# Minibinder against a tomato Fe2OG dioxygenase domain-containing protein

The target was an Fe2OG dioxygenase domain-containing protein from Solanum lycopersicum.

Target sequence: ERSIGVGRHFDVSTITLLLQDYIGGLDVKKYETNVWIHIPLVKGALVINIGDTLQIMRNDKYKSVEHCVIANGSNNRVSVPIFLHPNTTRVIGPLKKVLRNREKPIYKQILYADYTSIFFNKGHDEKDIIELAMI

Starting binder: MVAILDLPRGPERGDLEDEDGRPIRASPRPSDDDPDTLLVVITLPDGDSATVELHQTADRPTATVVKPLDEDVPTYAEVEWHRAAR

Predicted starting complex, target first:
Amino acid sequence: ERSIGVGRHFDVSTITLLLQDYIGGLDVKKYETNVWIHIPLVKGALVINIGDTLQIMRNDKYKSVEHCVIANGSNNRVSVPIFLHPNTTRVIGPLKKVLRNREKPIYKQILYADYTSIFFNKGHDEKDIIELAMI
Amino acid sequence: MVAILDLPRGPERGDLEDEDGRPIRASPRPSDDDPDTLLVVITLPDGDSATVELHQTADRPTATVVKPLDEDVPTYAEVEWHRAAR
């Protein structure tokens, strides 16, 4: 029986490092199949998530992962997410070095603060907000 | 993409891959200069990497980006601490 501690979401960060204690685990949605899989808790492990900003800056080469955090019944969970992100005043979009083979950008250039504002304003919407950054 | 990395040095776990199936790697190790510090190097398949210092004190970890993934994109670490998962 599963108990969800943090509901389904994508991280807006570039990369998230998650320090977990020995309680619960992580469910992730595989991009290719849209199937949810369970990643069990490994004591002493660091979980690395890719966020929306990396996907945008690398022009879809890496995919941000929808995920949720599974609670272990009655035990309180302690976790420490560490979000790696640009300055809020930074404009994010596909990097020039990523596009140097005449690849067309998939994403707009958008202020990071504006992108994060969209994320928090759409908290009840299950749609992938990264689509709003697309050209 | 999600990977599970064993913070004590051990085999890589999970399937943190780009769209071509190439792994994203992370290598945590203790700092020789400060036993409360872990250096985590995160390397993308194309060779770009970021380095993060994790300062693991008894009460609250902190983090600093020592090397950003992209040299011309200053990158910051924001640490959230809470008693329950969000």

All structures and effects described here were predicted by computation, and none was measured.

## The N-terminal segment and strand 6

Trial 1 made M1Y and E80D in the starting binder, the first template (the best design so far). M1 lay against target I50 and V65, while E80, in strand 6, touched target F83 and formed a backbone hydrogen bond with P81. Predicted affinity was about the same, and the template stayed. Y1 traded target V65 for Y62. D80 left F83 but kept the backbone bond, which does not need a long side chain.

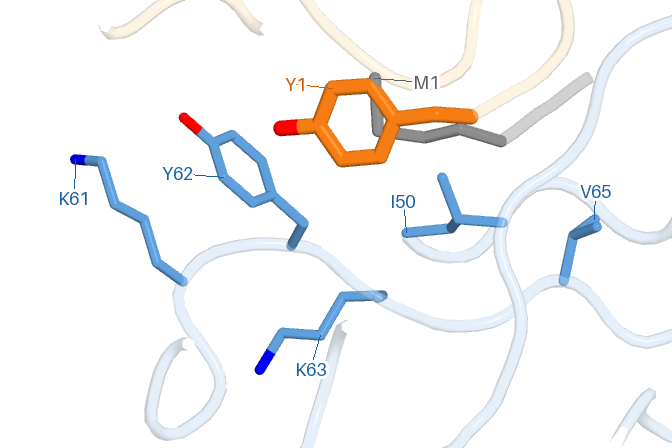
M1Y near target I50, Y62 and V65, with the old side chain gray, the new one orange and target residues blue. Here and below, any dashes link polar atoms that lie close in one sampled model; the text follows the consensus of the predictions, so the two can differ.

Trial 2 combined E78Q and E80I. E78 had hydrogen bonds to target H85 and the F83 backbone, and E80 sat by P81 and F83. The variant was predicted to bind much like the template, which was kept. Q78 lost the H85 bond, while I80 rested on P81 and F83. Both backbone bonds survived, suggesting that strand pairing mattered more here than charge.

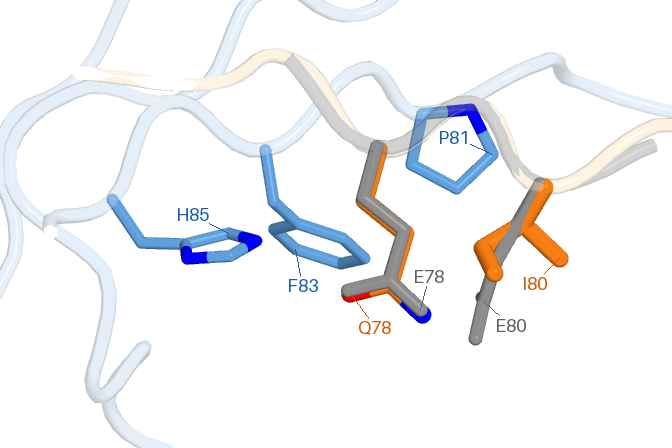
E78Q and E80I beside target P81, F83 and H85.

Trial 3 tested L5K and A85V. L5, in strand 1, bonded to the backbone of target L46 and touched I48, whereas A85 had no stable partner. Predicted affinity held level, and neither edit was kept. The binder shifted, leaving K5 out of contact and V85 grazing target N76. New contacts, including a salt bridge from binder D72 to target R90, may have compensated.

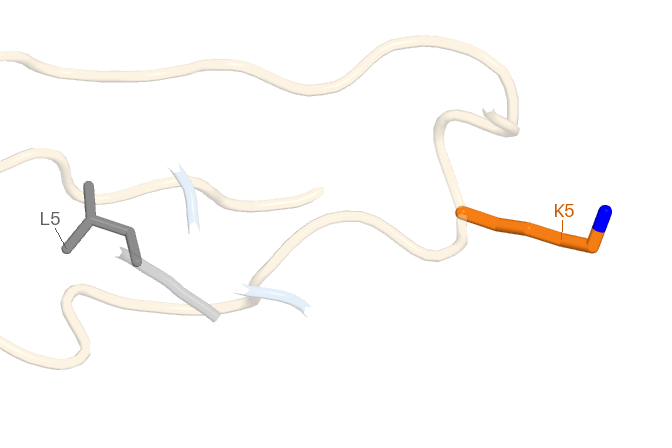
L5K, with the old binder overlaid on the new pose.

Trial 4 paired L5F with E80D, replacing the residues facing target L46 and I48, and P81 and F83, respectively. Predicted binding was essentially unchanged, so the template stood. F5 lost its contacts despite being hydrophobic, while D80 retained both partners. The contacts at position 5 appeared dispensable.

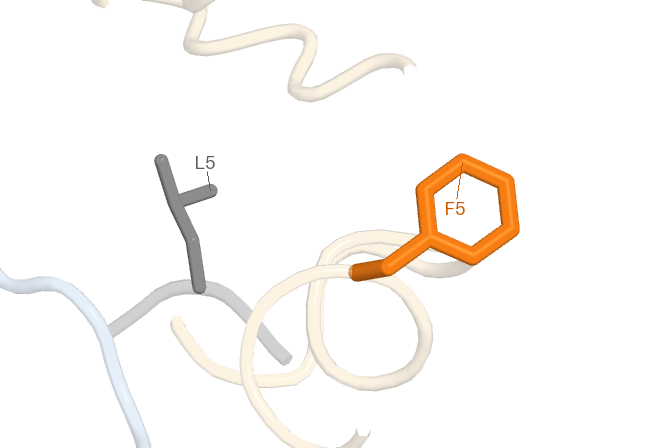
L5F, with the old binder superimposed on the new pose.

Trial 5 joined E80D, again opposite target P81 and F83, to R86K at the binder's uncontacted C-terminus. Predicted affinity was similar, and the template remained. D80 stayed bonded to the P81 backbone, and K86 only brushed target N76 and V78. Both edits preserved charge and probably disturbed little.

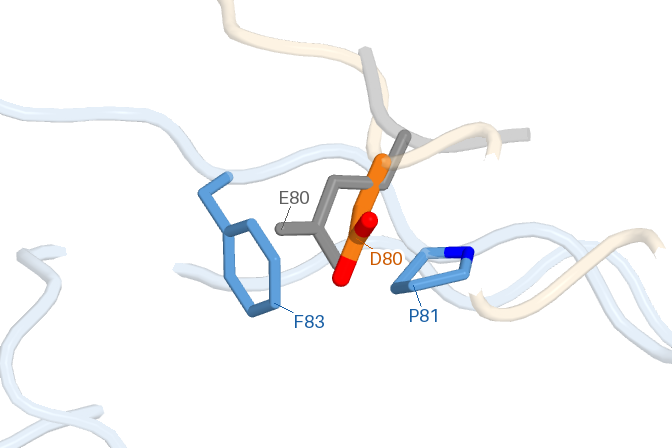
E80D next to target P81 and F83.

Trial 6 introduced V2G and L5N. V2 nestled among target L26, V28, I39 and V47, and L5 met L46 and I48. The variant was predicted to bind about equally well and was not adopted. The pose moved, both new residues lost contact, and binder A3 lost its backbone bond to target I48, although binder A26 settled against I48. The N-terminal segment seemed to contribute less than its contacts implied.

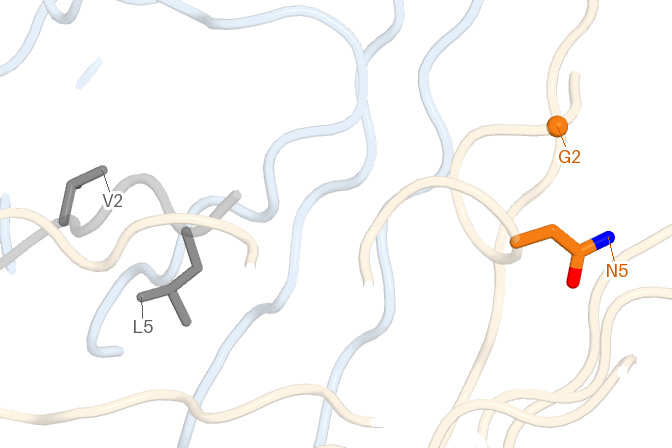
V2G and L5N, with the old binder laid over the new pose.

## Loops near target M57 and R58

Trial 7 made two loop edits, Q56E and L69A. Q56 grazed target L19, and L69 lightly touched T14, L54 and R58. Predicted affinity was far lower, and both edits were dropped. E56 still grazed L19, while A69 reached only R58. Such faint contacts did not explain the size of the loss. Leucine may have supported the binder's own loop, but the added charge at 56 could not be excluded.

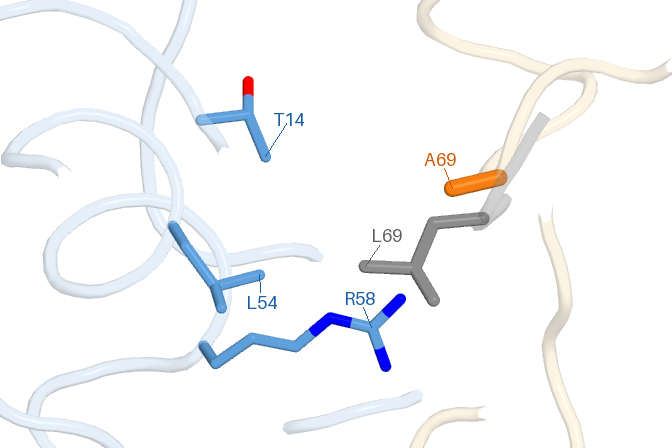
L69A near target T14, L54 and R58.

Trial 8 tested L7K and V73L. L7 lay along target G44, A45 and L46, with a backbone bond to G44, and V73 touched target M57 and R90. This design was predicted to bind worse and was set aside. K7 lost contact. L73 added target P86, but neighboring binder D72 lost its hydrogen bond to R90. Either a charge beside a nonpolar patch or a bulkier residue in the loop could have been responsible.

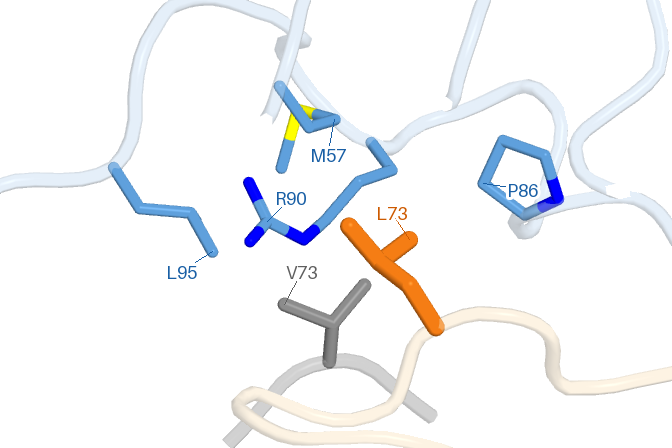
V73L among target M57, P86, R90 and L95.

## Strand 6 and surrounding loops

Trial 9 combined E78T and A85Q. E78 bonded to target F83 and H85, while A85 had no lasting contact. Predicted affinity was higher, and this variant became the template. T78 kept both hydrogen bonds, and Q85 remained free. Elsewhere, binder L44 gained target L54 and Y76 gained P86, though some contacts were lost. Threonine favors β-strands and may have steadied the pairing while still bonding to H85, but neither edit was tested alone.

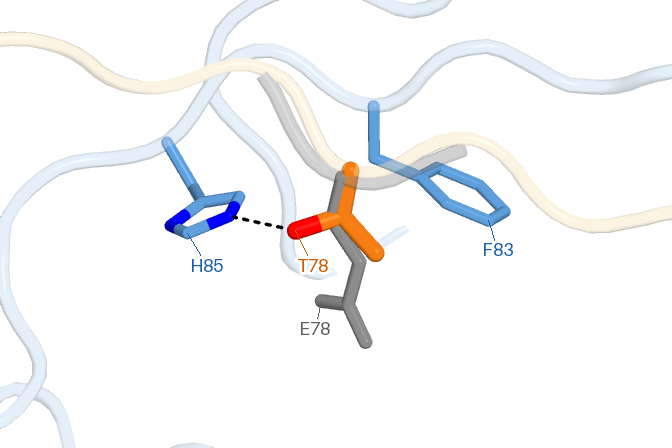
E78T opposite target F83 and H85.

Trial 10 made E17P and Y76H. E17 was a loop residue without a target partner, and Y76 touched target P86 and N87 and bonded to the H85 backbone. Predicted affinity hardly moved, leaving the template in place. P17 made no contact, and H76 gave up only P86. A smaller ring apparently sufficed.

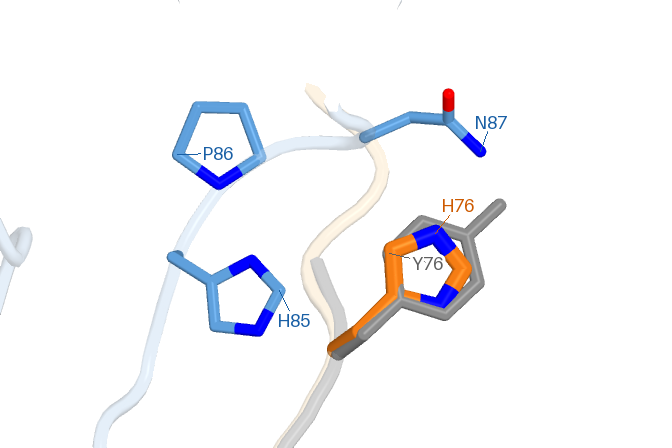
Y76H beside target H85, P86 and N87.

Trial 11 tested E19P and W81Q. E19 had no stable contact in this template, while W81 covered target V78 and V80. The variant was predicted to bind comparably and was not kept. P19 skimmed target E32, and Q81 retained only V78, suggesting that the large aromatic ring was not essential.

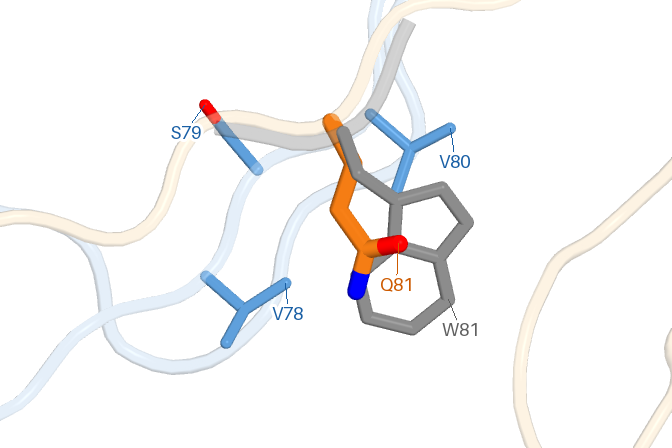
W81Q facing target V78, S79 and V80.

Trial 12 paired T75L with W81L. T75 rested against target L84 and H85, and W81 against V78 and V80. With predicted affinity about level, the template stayed. L75 extended to target T14, while L81 only brushed V78, S79 and V80. A gain and a loss may have canceled, or both may have been unimportant.

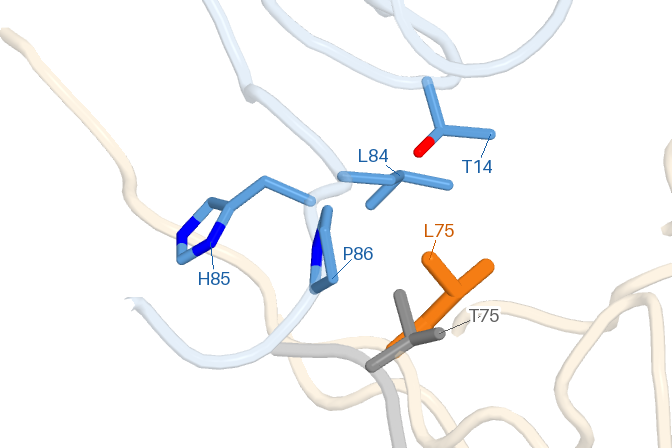
T75L near target T14, L84, H85 and P86.

Trial 13 repeated T75L, beside target L84 and H85, together with H82P. H82 touched target P81 and bonded to the S79 backbone. Predicted binding again showed no clear change, and the template was retained. L75 reached T14 as before. P82, which lacks a backbone NH, lost contact, and binder W81 and A84 lost their partners too. This end of strand 6 apparently could loosen at little cost.

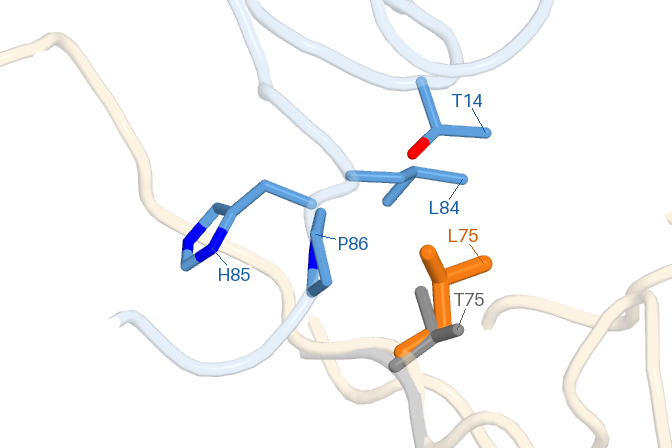
T75L alongside target T14, L84 and H85.

## The loops before strand 6, and strand 2

Trial 14 introduced P61I and D70Q. P61 touched target V80, while D70 touched L95 and formed salt bridges with R58 and K97. Predicted affinity was about the same, so neither edit carried forward. I61 kept V80 and Q70 kept L95, but position 70's salt bridges vanished, as did that between binder D48 and K97. Surface salt bridges compete with water, which may explain the tolerance.

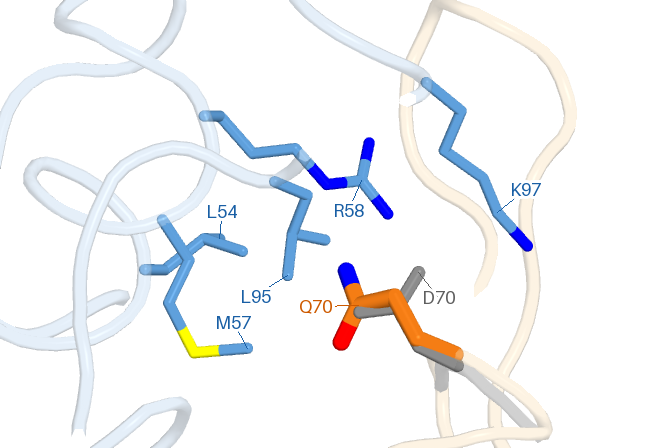
D70Q near target R58, L95 and K97.

Trial 15 made L69D and T75S. L69 grazed target T14, L54 and R58, and T75 lay against L84 and H85. The variant was predicted to bind far worse and was discarded. D69 made no stable contact, and S75 exchanged its packing for a backbone bond to H85. Binder I24, I42 and L44 also lost hydrophobic contacts. Together with trial 7, this pointed to a need for nonpolar bulk at 69, although a second edit accompanied it each time.

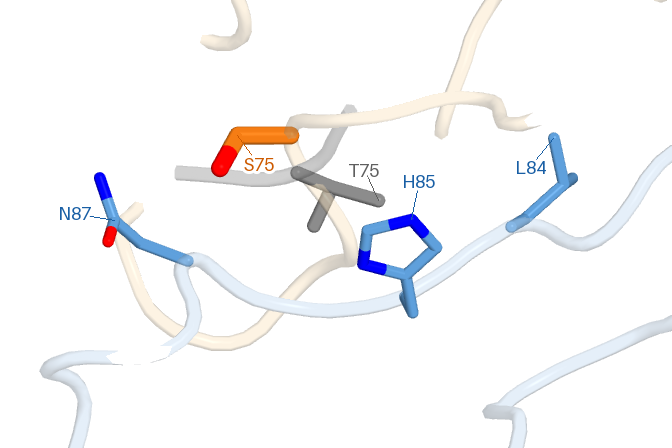
T75S beside target L84, H85 and N87.

Trial 16 tested P8E and A26V. P8 had no stable target contact, and A26, in strand 2, just reached target I48. Predicted affinity was higher, and both edits were kept. V26 sat firmly against I48, E8 stayed free, and binder E19 gained a backbone bond to target K61. Valine suits strands and plausibly covered the hydrophobic I48 more fully, though P8E may have contributed.

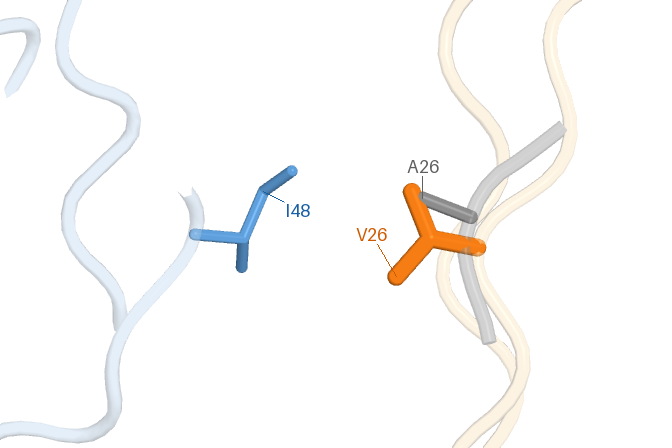
A26V against target I48.

## The complete interface

The best design came from trial 16. It carried P8E, A26V, E78T and A85Q, had a confidently modelled interface, and was predicted to bind better than the starting binder.

Final binder: MVAILDLERGPERGDLEDEDGRPIRVSPRPSDDDPDTLLVVITLPDGDSATVELHQTADRPTATVVKPLDEDVPTYATVEWHRAQR

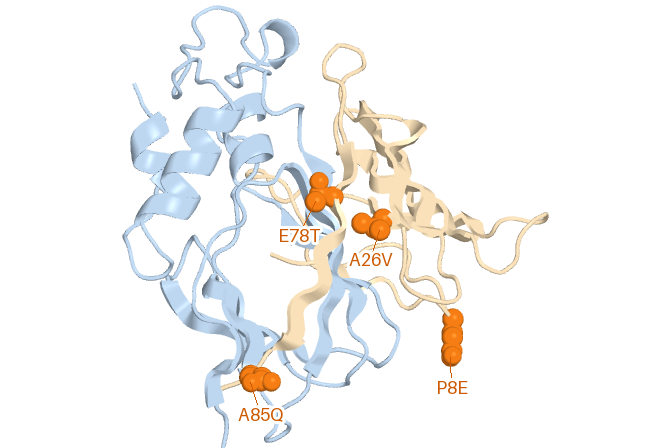
The final complex, with the target pale blue, the binder pale orange and the changed side chains as orange spheres.

The predictions favored a binder that paired strand 6 with the target backbone from P81 to H85, with threonine at 78 bonding to H85. They also favored hydrophobic cover: binder L16, I24 and V26 over target I48 and I50, V40 and I42 over L17 and I15, and A63 and V79 over I82. Of these, only position 26 was varied. Acidic binder D46, D48 and D70 complemented target R58 and K97, though D70 was replaceable.

Binder positions 1, 2, 5 and 80 to 82 tolerated the substitutions tried. The strongest caution was against making L69 small or charged, since both large predicted losses included such an edit. The predictions also disfavored L7K combined with V73L.